Substitutions in a nanobody designed against the kinase RsbW

The target was the serine/threonine-protein kinase RsbW from Armatimonas: MTELLRLRLPTDNAFVSVAREAVVSVARKERIKEPDREALRLAVGEACNNAVEHSGARGMITLRCLRDHAFLYVEVSNSGEAPLPDSPAAMPDANAEGGRGRALMEALTDGVEYFVSEGETLVRLKKRLPL

The starting nanobody was: QVQLQESGGGLVQPGGSLRLSCAASGFTDRPLYMSWVRQAPGEGREWVSSIKMINGKTYYDDSVKGRFTIARDNVKNTLYLLMDSLKSDDTAVYYCTTRVLNLERNRVRDVWGQGTQVTVSS

In silico complex, binder last:
Amino acid sequence: MTELLRLRLPTDNAFVSVAREAVVSVARKERIKEPDREALRLAVGEACNNAVEHSGARGMITLRCLRDHAFLYVEVSNSGEAPLPDSPAAMPDANAEGGRGRALMEALTDGVEYFVSEGETLVRLKKRLPL
Amino acid sequence: QVQLQESGGGLVQPGGSLRLSCAASGFTDRPLYMSWVRQAPGEGREWVSSIKMINGKTYYDDSVKGRFTIARDNVKNTLYLLMDSLKSDDTAVYYCTTRVLNLERNRVRDVWGQGTQVTVSS
């Protein structure tokens, strides 16, 4: 995989908007079209909001954009416990507490992966590149 | 407002086949999934199959894998369920449903059709 972008950001809502716009800019350069760029923007927003909620008081978020020949990957990492993975076949109730952010990320991307190690969480969003 | 109308149900013998259709119209919110859900008499609703709108990926309950196929015609805006090798316990009302996202309100909701009856009997 090739790294296209790496940002370290404070756990501050103002910097969440910077992260979203940076991902949209990378997606545009990779020729992802407007409907899919907006979907990715929303999914990244959910990943970043989750990272802010689960970070410590002095926490930092690491955002990475990577690609291979078929996909763009957006990785958001922070310190904290990972949420449980959602089932692809089941979605939470639209108004249910918890899990809604994960359900939206899954619905708005080609896939979501979670990696947990030693109190750190990494969420990887996956978007198929155009031909 | 999104409207869903199912058709194609009927009476069929075990081992037979049917194709259900769901005509969709009036999308003002972003559809996330389109799905089939069934309900047998006296039972709760049982999820059957879904298609993810962003990439067309399909999902099936284990009880129907290999027998049922979900498909979508983007031109006609129609969802299909191709049912093969039907069994008596497939007898149910089959509902078309879609999960939609309202971007301005950041709210998800489900929209349901009226249902179509499938009866599998010898």

Residues are numbered sequentially along each chain, not by an antibody scheme. All structures and outcomes were computed, and experiments might show different effects.

The starting design sat mainly on the target helix bearing L104, A107 and L108. In CDR1, L32 lay against target A107 and L108, and Y33 against A107. In CDR2, K52 formed a salt bridge with target E106 and hydrogen bonds to the backbone of E106 and T109. Nearby, I54 touched target L108 and T109, and N55 hydrogen-bonded to target D110. In CDR3, R99 rested on target M91 and bonded to the backbone of P92, while L101, L103 and V108 met target L104, L42 and A94, respectively. This design served as the first lead.

1. Y33L+V108M gave a far poorer predicted binder. The binder's Y33 and V108 had covered target A107 and A94, but the variant could not be placed reliably, so neither the lost ring nor the longer methionine could be singled out.

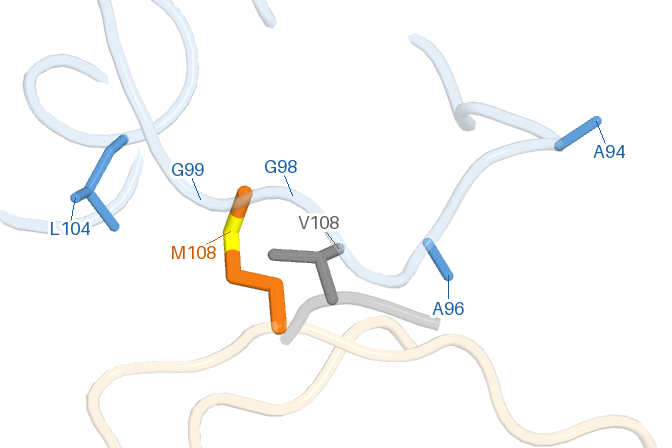
V108M near target A94 and L104, with the old side chain gray, the new one orange and target residues blue. In every panel, a dashed line is a polar contact in that particular model; the discussion ignores those that don't recur across predictions.

2. R30S+Y59L was predicted to be strongly deleterious. Binder R30 had only grazed target P35, A39 and L108, and binder Y59 had no lasting partner. Such sparse contacts did not explain why the variant lacked a dependable binding mode.

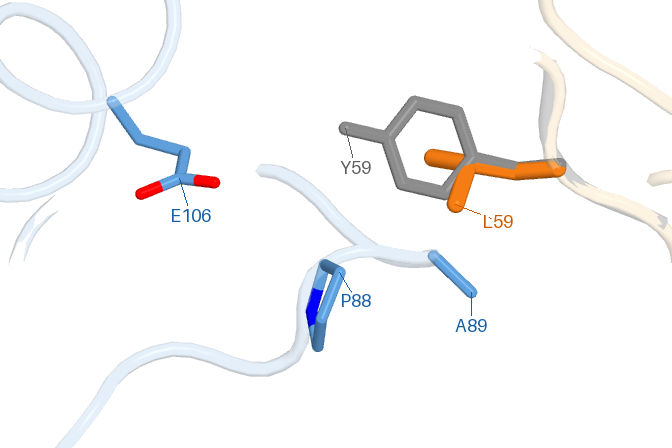
Y59L near target P88, A89 and E106, with the variant overlaid on the earlier pose.

3. With Y33F+R99W, predicted binding was weaker. F33 kept the contact with target A107. W99 spread over target M91, P92, R100, A103 and L104 but lacked arginine's backbone hydrogen bond, and binder N55 lost its bond to target D110. Wider packing and a new salt bridge from binder R30 to target D36 apparently did not repay the losses.

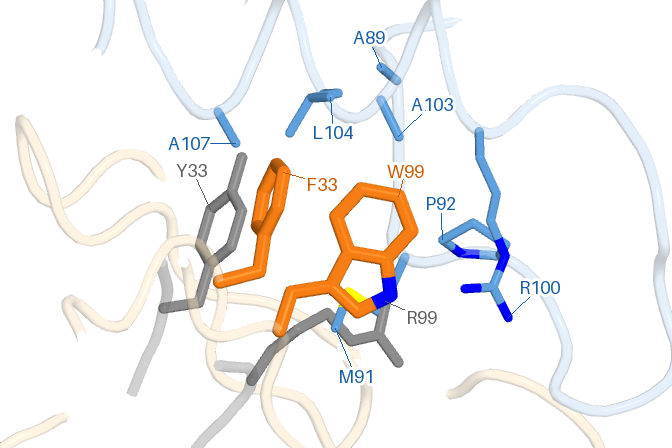
R99W and Y33F beside target M91, P92, L104 and A107.

4. L101Y+N106D improved the modelled interface and became the current lead. Y101 retained leucine's contact with target L104 and also reached L42. Where N106 had only brushed the surface, D106 formed a salt bridge with target R100, despite lying near the like-charged E46. The larger ring, the charge pair or both could have helped.

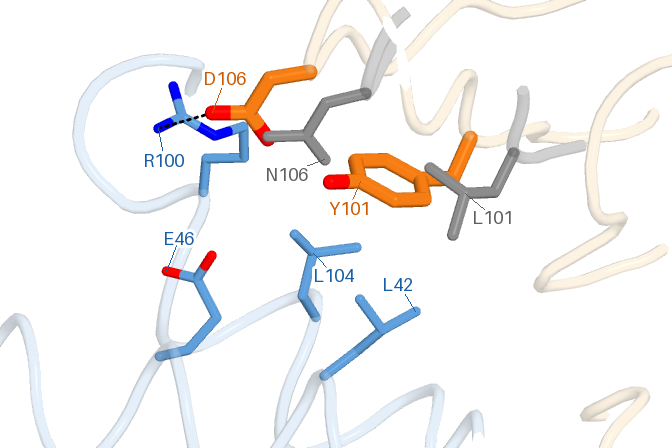
L101Y and N106D among target L42, E46, R100 and L104.

5. K57E+L103V was a better predicted binder, and both substitutions were carried forward. In the lead, L103 had barely reached target L42, whereas the compact, branched V103 settled against it, perhaps fitting this hydrophobic spot more easily. Binder position 57 made no persistent contact with either charge, leaving its contribution unclear.

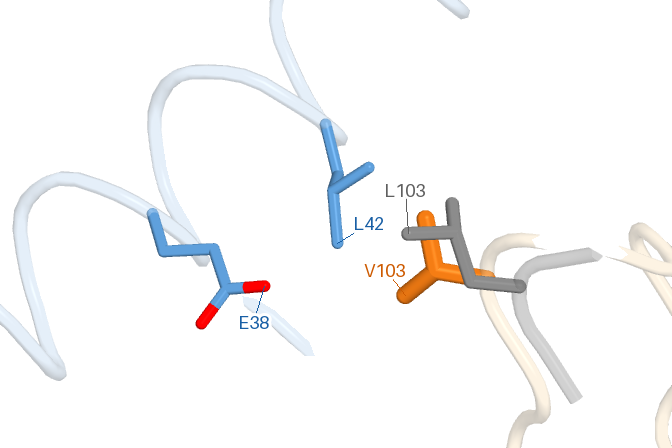
L103V beside target E38 and L42.

6. R30I+V108I was predicted to be beneficial and became the current lead. V108 had by now only skimmed target R100. One carbon larger, I108 packed against target A94, R100 and L104, and its backbone hydrogen-bonded to target N95. I30 gave up arginine's contact with target A39 and bond to the P35 backbone, only grazing L42 and L108. The contacts suggested a gain at binder position 108, although it was not tested alone.

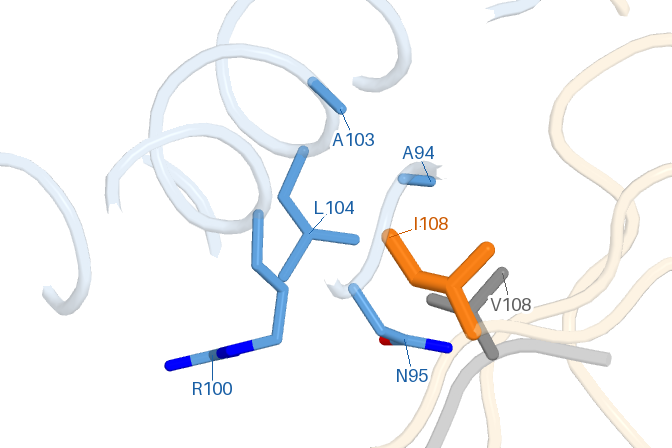
V108I among target A94, N95, R100 and L104.

7. R99K+Y101A made predicted binding much weaker. In the lead, R99 bonded to the backbone of target P92 and touched A94, while Y101 covered target L104. No reliable pose emerged, plausibly because lysine lacks arginine's broad hydrogen-bonding group, alanine offers little packing surface, or both.

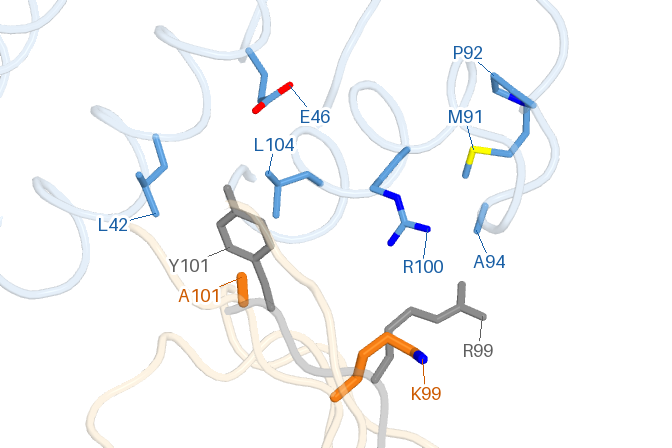
R99K and Y101A near target P92, A94 and L104.

8. The modelled interface deteriorated sharply with Y101L+D106Y. L101 still touched target L104, as tyrosine had. Y106 exchanged the salt bridge with target R100 for a hydrogen bond to E46 and packing against E46 and L104. Bulk at binder position 106 may have fitted poorly, or the ring at 101 may have been missed.

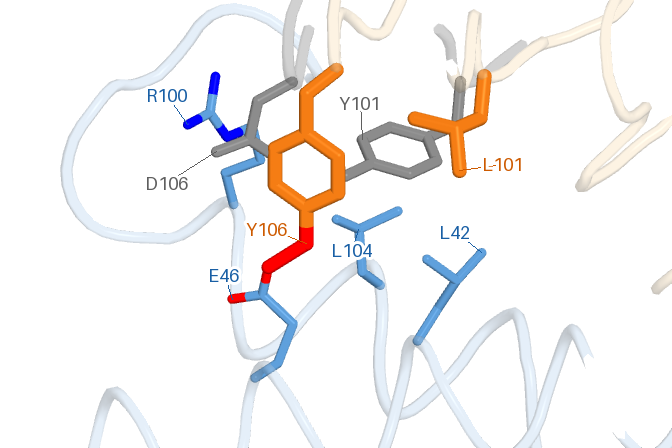
D106Y and Y101L among target E46, R100 and L104.

9. L32I+K52N was a much poorer predicted binder. L32 had contacted target L104, A107 and L108, and K52 had bonded to the backbone of target E106 and T109. The variant's placement was uncertain. Asparagine was probably too short to reach those backbone groups, and isoleucine's different branching may have disturbed the packing.

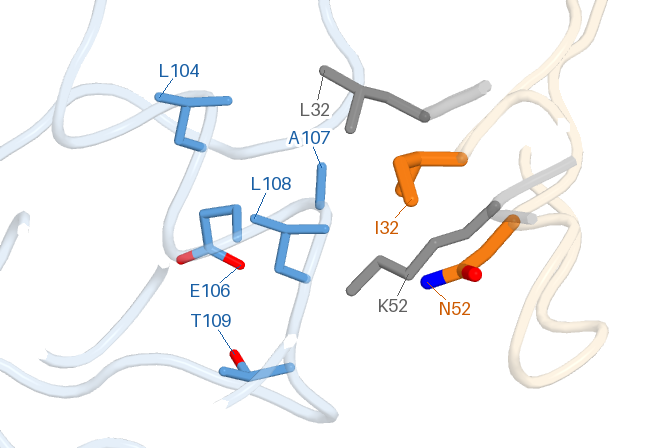
L32I and K52N, superimposed on the lead's pose, near target L104 and E106 to T109.

10. I54Y+Y59L was predicted to be deleterious. Y54 kept isoleucine's contact with target L108, added D36, A39, T109 and K127, and hydrogen-bonded to K127. However, L59 lost tyrosine's faint touch on target A89, and binder I108 came away from target A94. The extra contacts in CDR2 may have come at the expense of fit elsewhere.

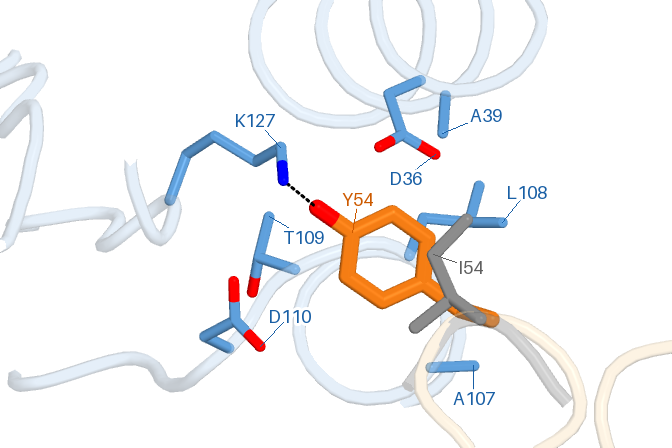
I54Y among target D36, A39, L108 and K127.

11. D106E+R107K was predicted to be neutral, and the lead was retained. E106 only grazed target R100 instead of forming a salt bridge, K107 lost arginine's contact with target N95, and binder I108 again left target A94. None of these interactions therefore seemed indispensable.

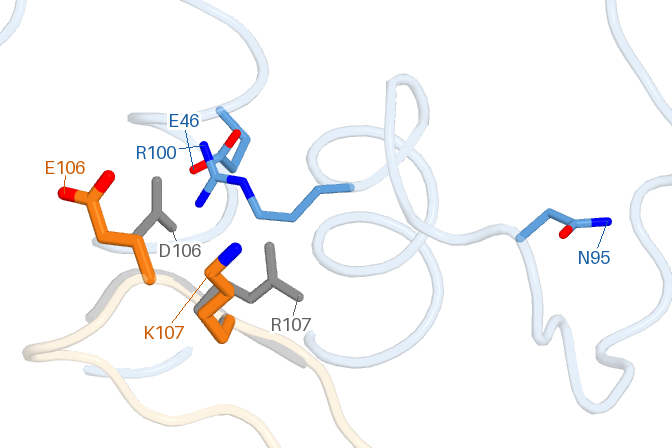
D106E and R107K near target E46, N95 and R100.

12. Predicted binding was far weaker with Y33I+R107T. Y33 and R107 had rested on target A107 and N95, and the variant had no well-defined pose. Since the N95 contact had seemed expendable in variant 11, the missing aromatic ring was a plausible cause, though threonine could also have altered CDR3.

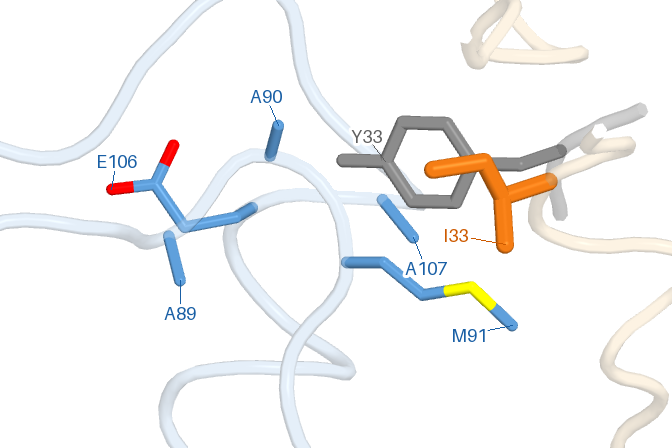
Y33I near target A90, M91 and A107.

13. Y33S+I108E was strongly deleterious in the prediction. No trustworthy complex resulted. Serine removed the ring over target A107, while glutamate put a charge where isoleucine had packed against target A94, R100 and L104. Either change could have cost hydrophobic contact.

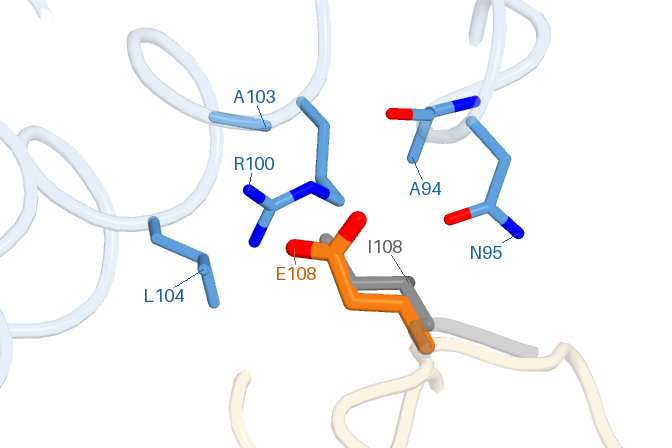
I108E, overlaid on the lead's pose, near target A94, R100 and L104.

14. R99Y+D106E gave a poorer predicted binder. Y99 lay along target M91, P92 and A94 without arginine's backbone hydrogen bond, and E106, unlike aspartate, had no stable partner. D106E had been tolerated in variant 11, hinting that, as in variant 3, a ring was an inadequate replacement for binder R99.

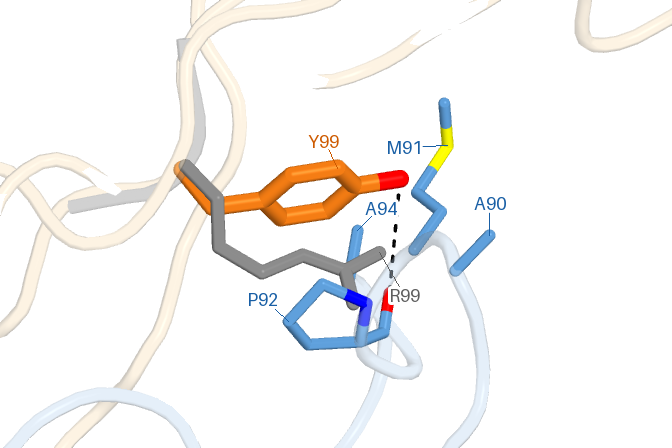
R99Y beside target M91, P92 and A94.

15. With I54N+I108V, the modelled interface deteriorated greatly. N54 still met target L108, but set a polar amide against that hydrophobic side chain. V108 kept only target R100, losing A94, L104 and the bond to N95. Both changes may have hurt, despite new contacts between binder R99 and target D93.

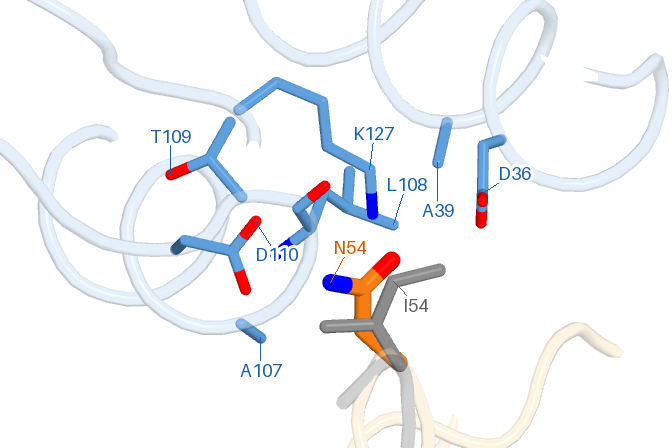
I54N near target L108, T109 and D110.

16. S50Y+N55R was predicted to bind much more weakly. S50 had lightly touched target M91, and N55 had hydrogen-bonded to target D110. The larger replacements may have crowded the interface, even though arginine can pair with aspartate, but the pose was too uncertain to tell.

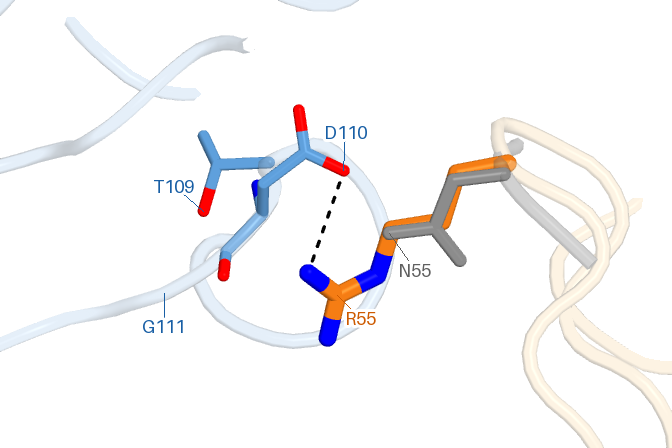
N55R beside target T109, D110 and G111.

The best design overall was variant 6, a far better predicted binder than the start, carrying R30I+K57E+L101Y+L103V+N106D+V108I: QVQLQESGGGLVQPGGSLRLSCAASGFTDIPLYMSWVRQAPGEGREWVSSIKMINGETYYDDSVKGRFTIARDNVKNTLYLLMDSLKSDDTAVYYCTTRVYNVERDRIRDVWGQGTQVTVSS

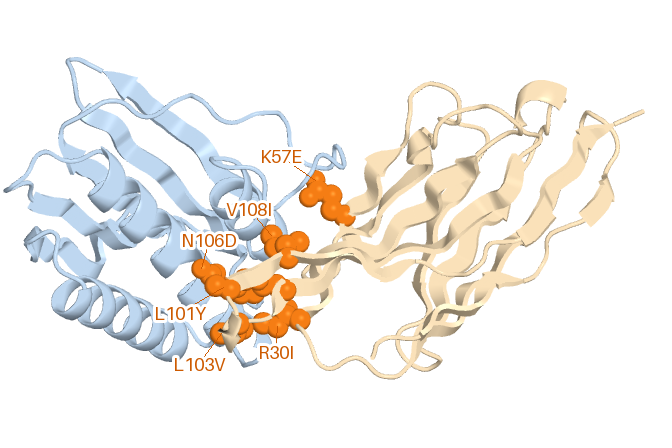
The final complex, with the target pale blue, the binder pale orange and side chains that differ from the start as orange spheres.

Because substitutions came in pairs, preferences at single positions remain inferences. The predictions favored hydrophobic cover of target L104, A107 and L108 by the binder's L32, Y33, I54, Y101 and I108, with a compact V103 against target L42. They also favored keeping the binder's polar anchors: K52 to the backbone of target E106 and T109, N55 to target D110, and R99 to the backbone of target P92. An acidic residue suited binder position 106, near target R100, although the salt bridge appeared optional. The binder changes to avoid, as predicted, were a nonaromatic residue at 33, a ring at 99 or 106, shorter side chains at 52, 101 or 108, polar replacements at 54 or 108, and added bulk in CDR2.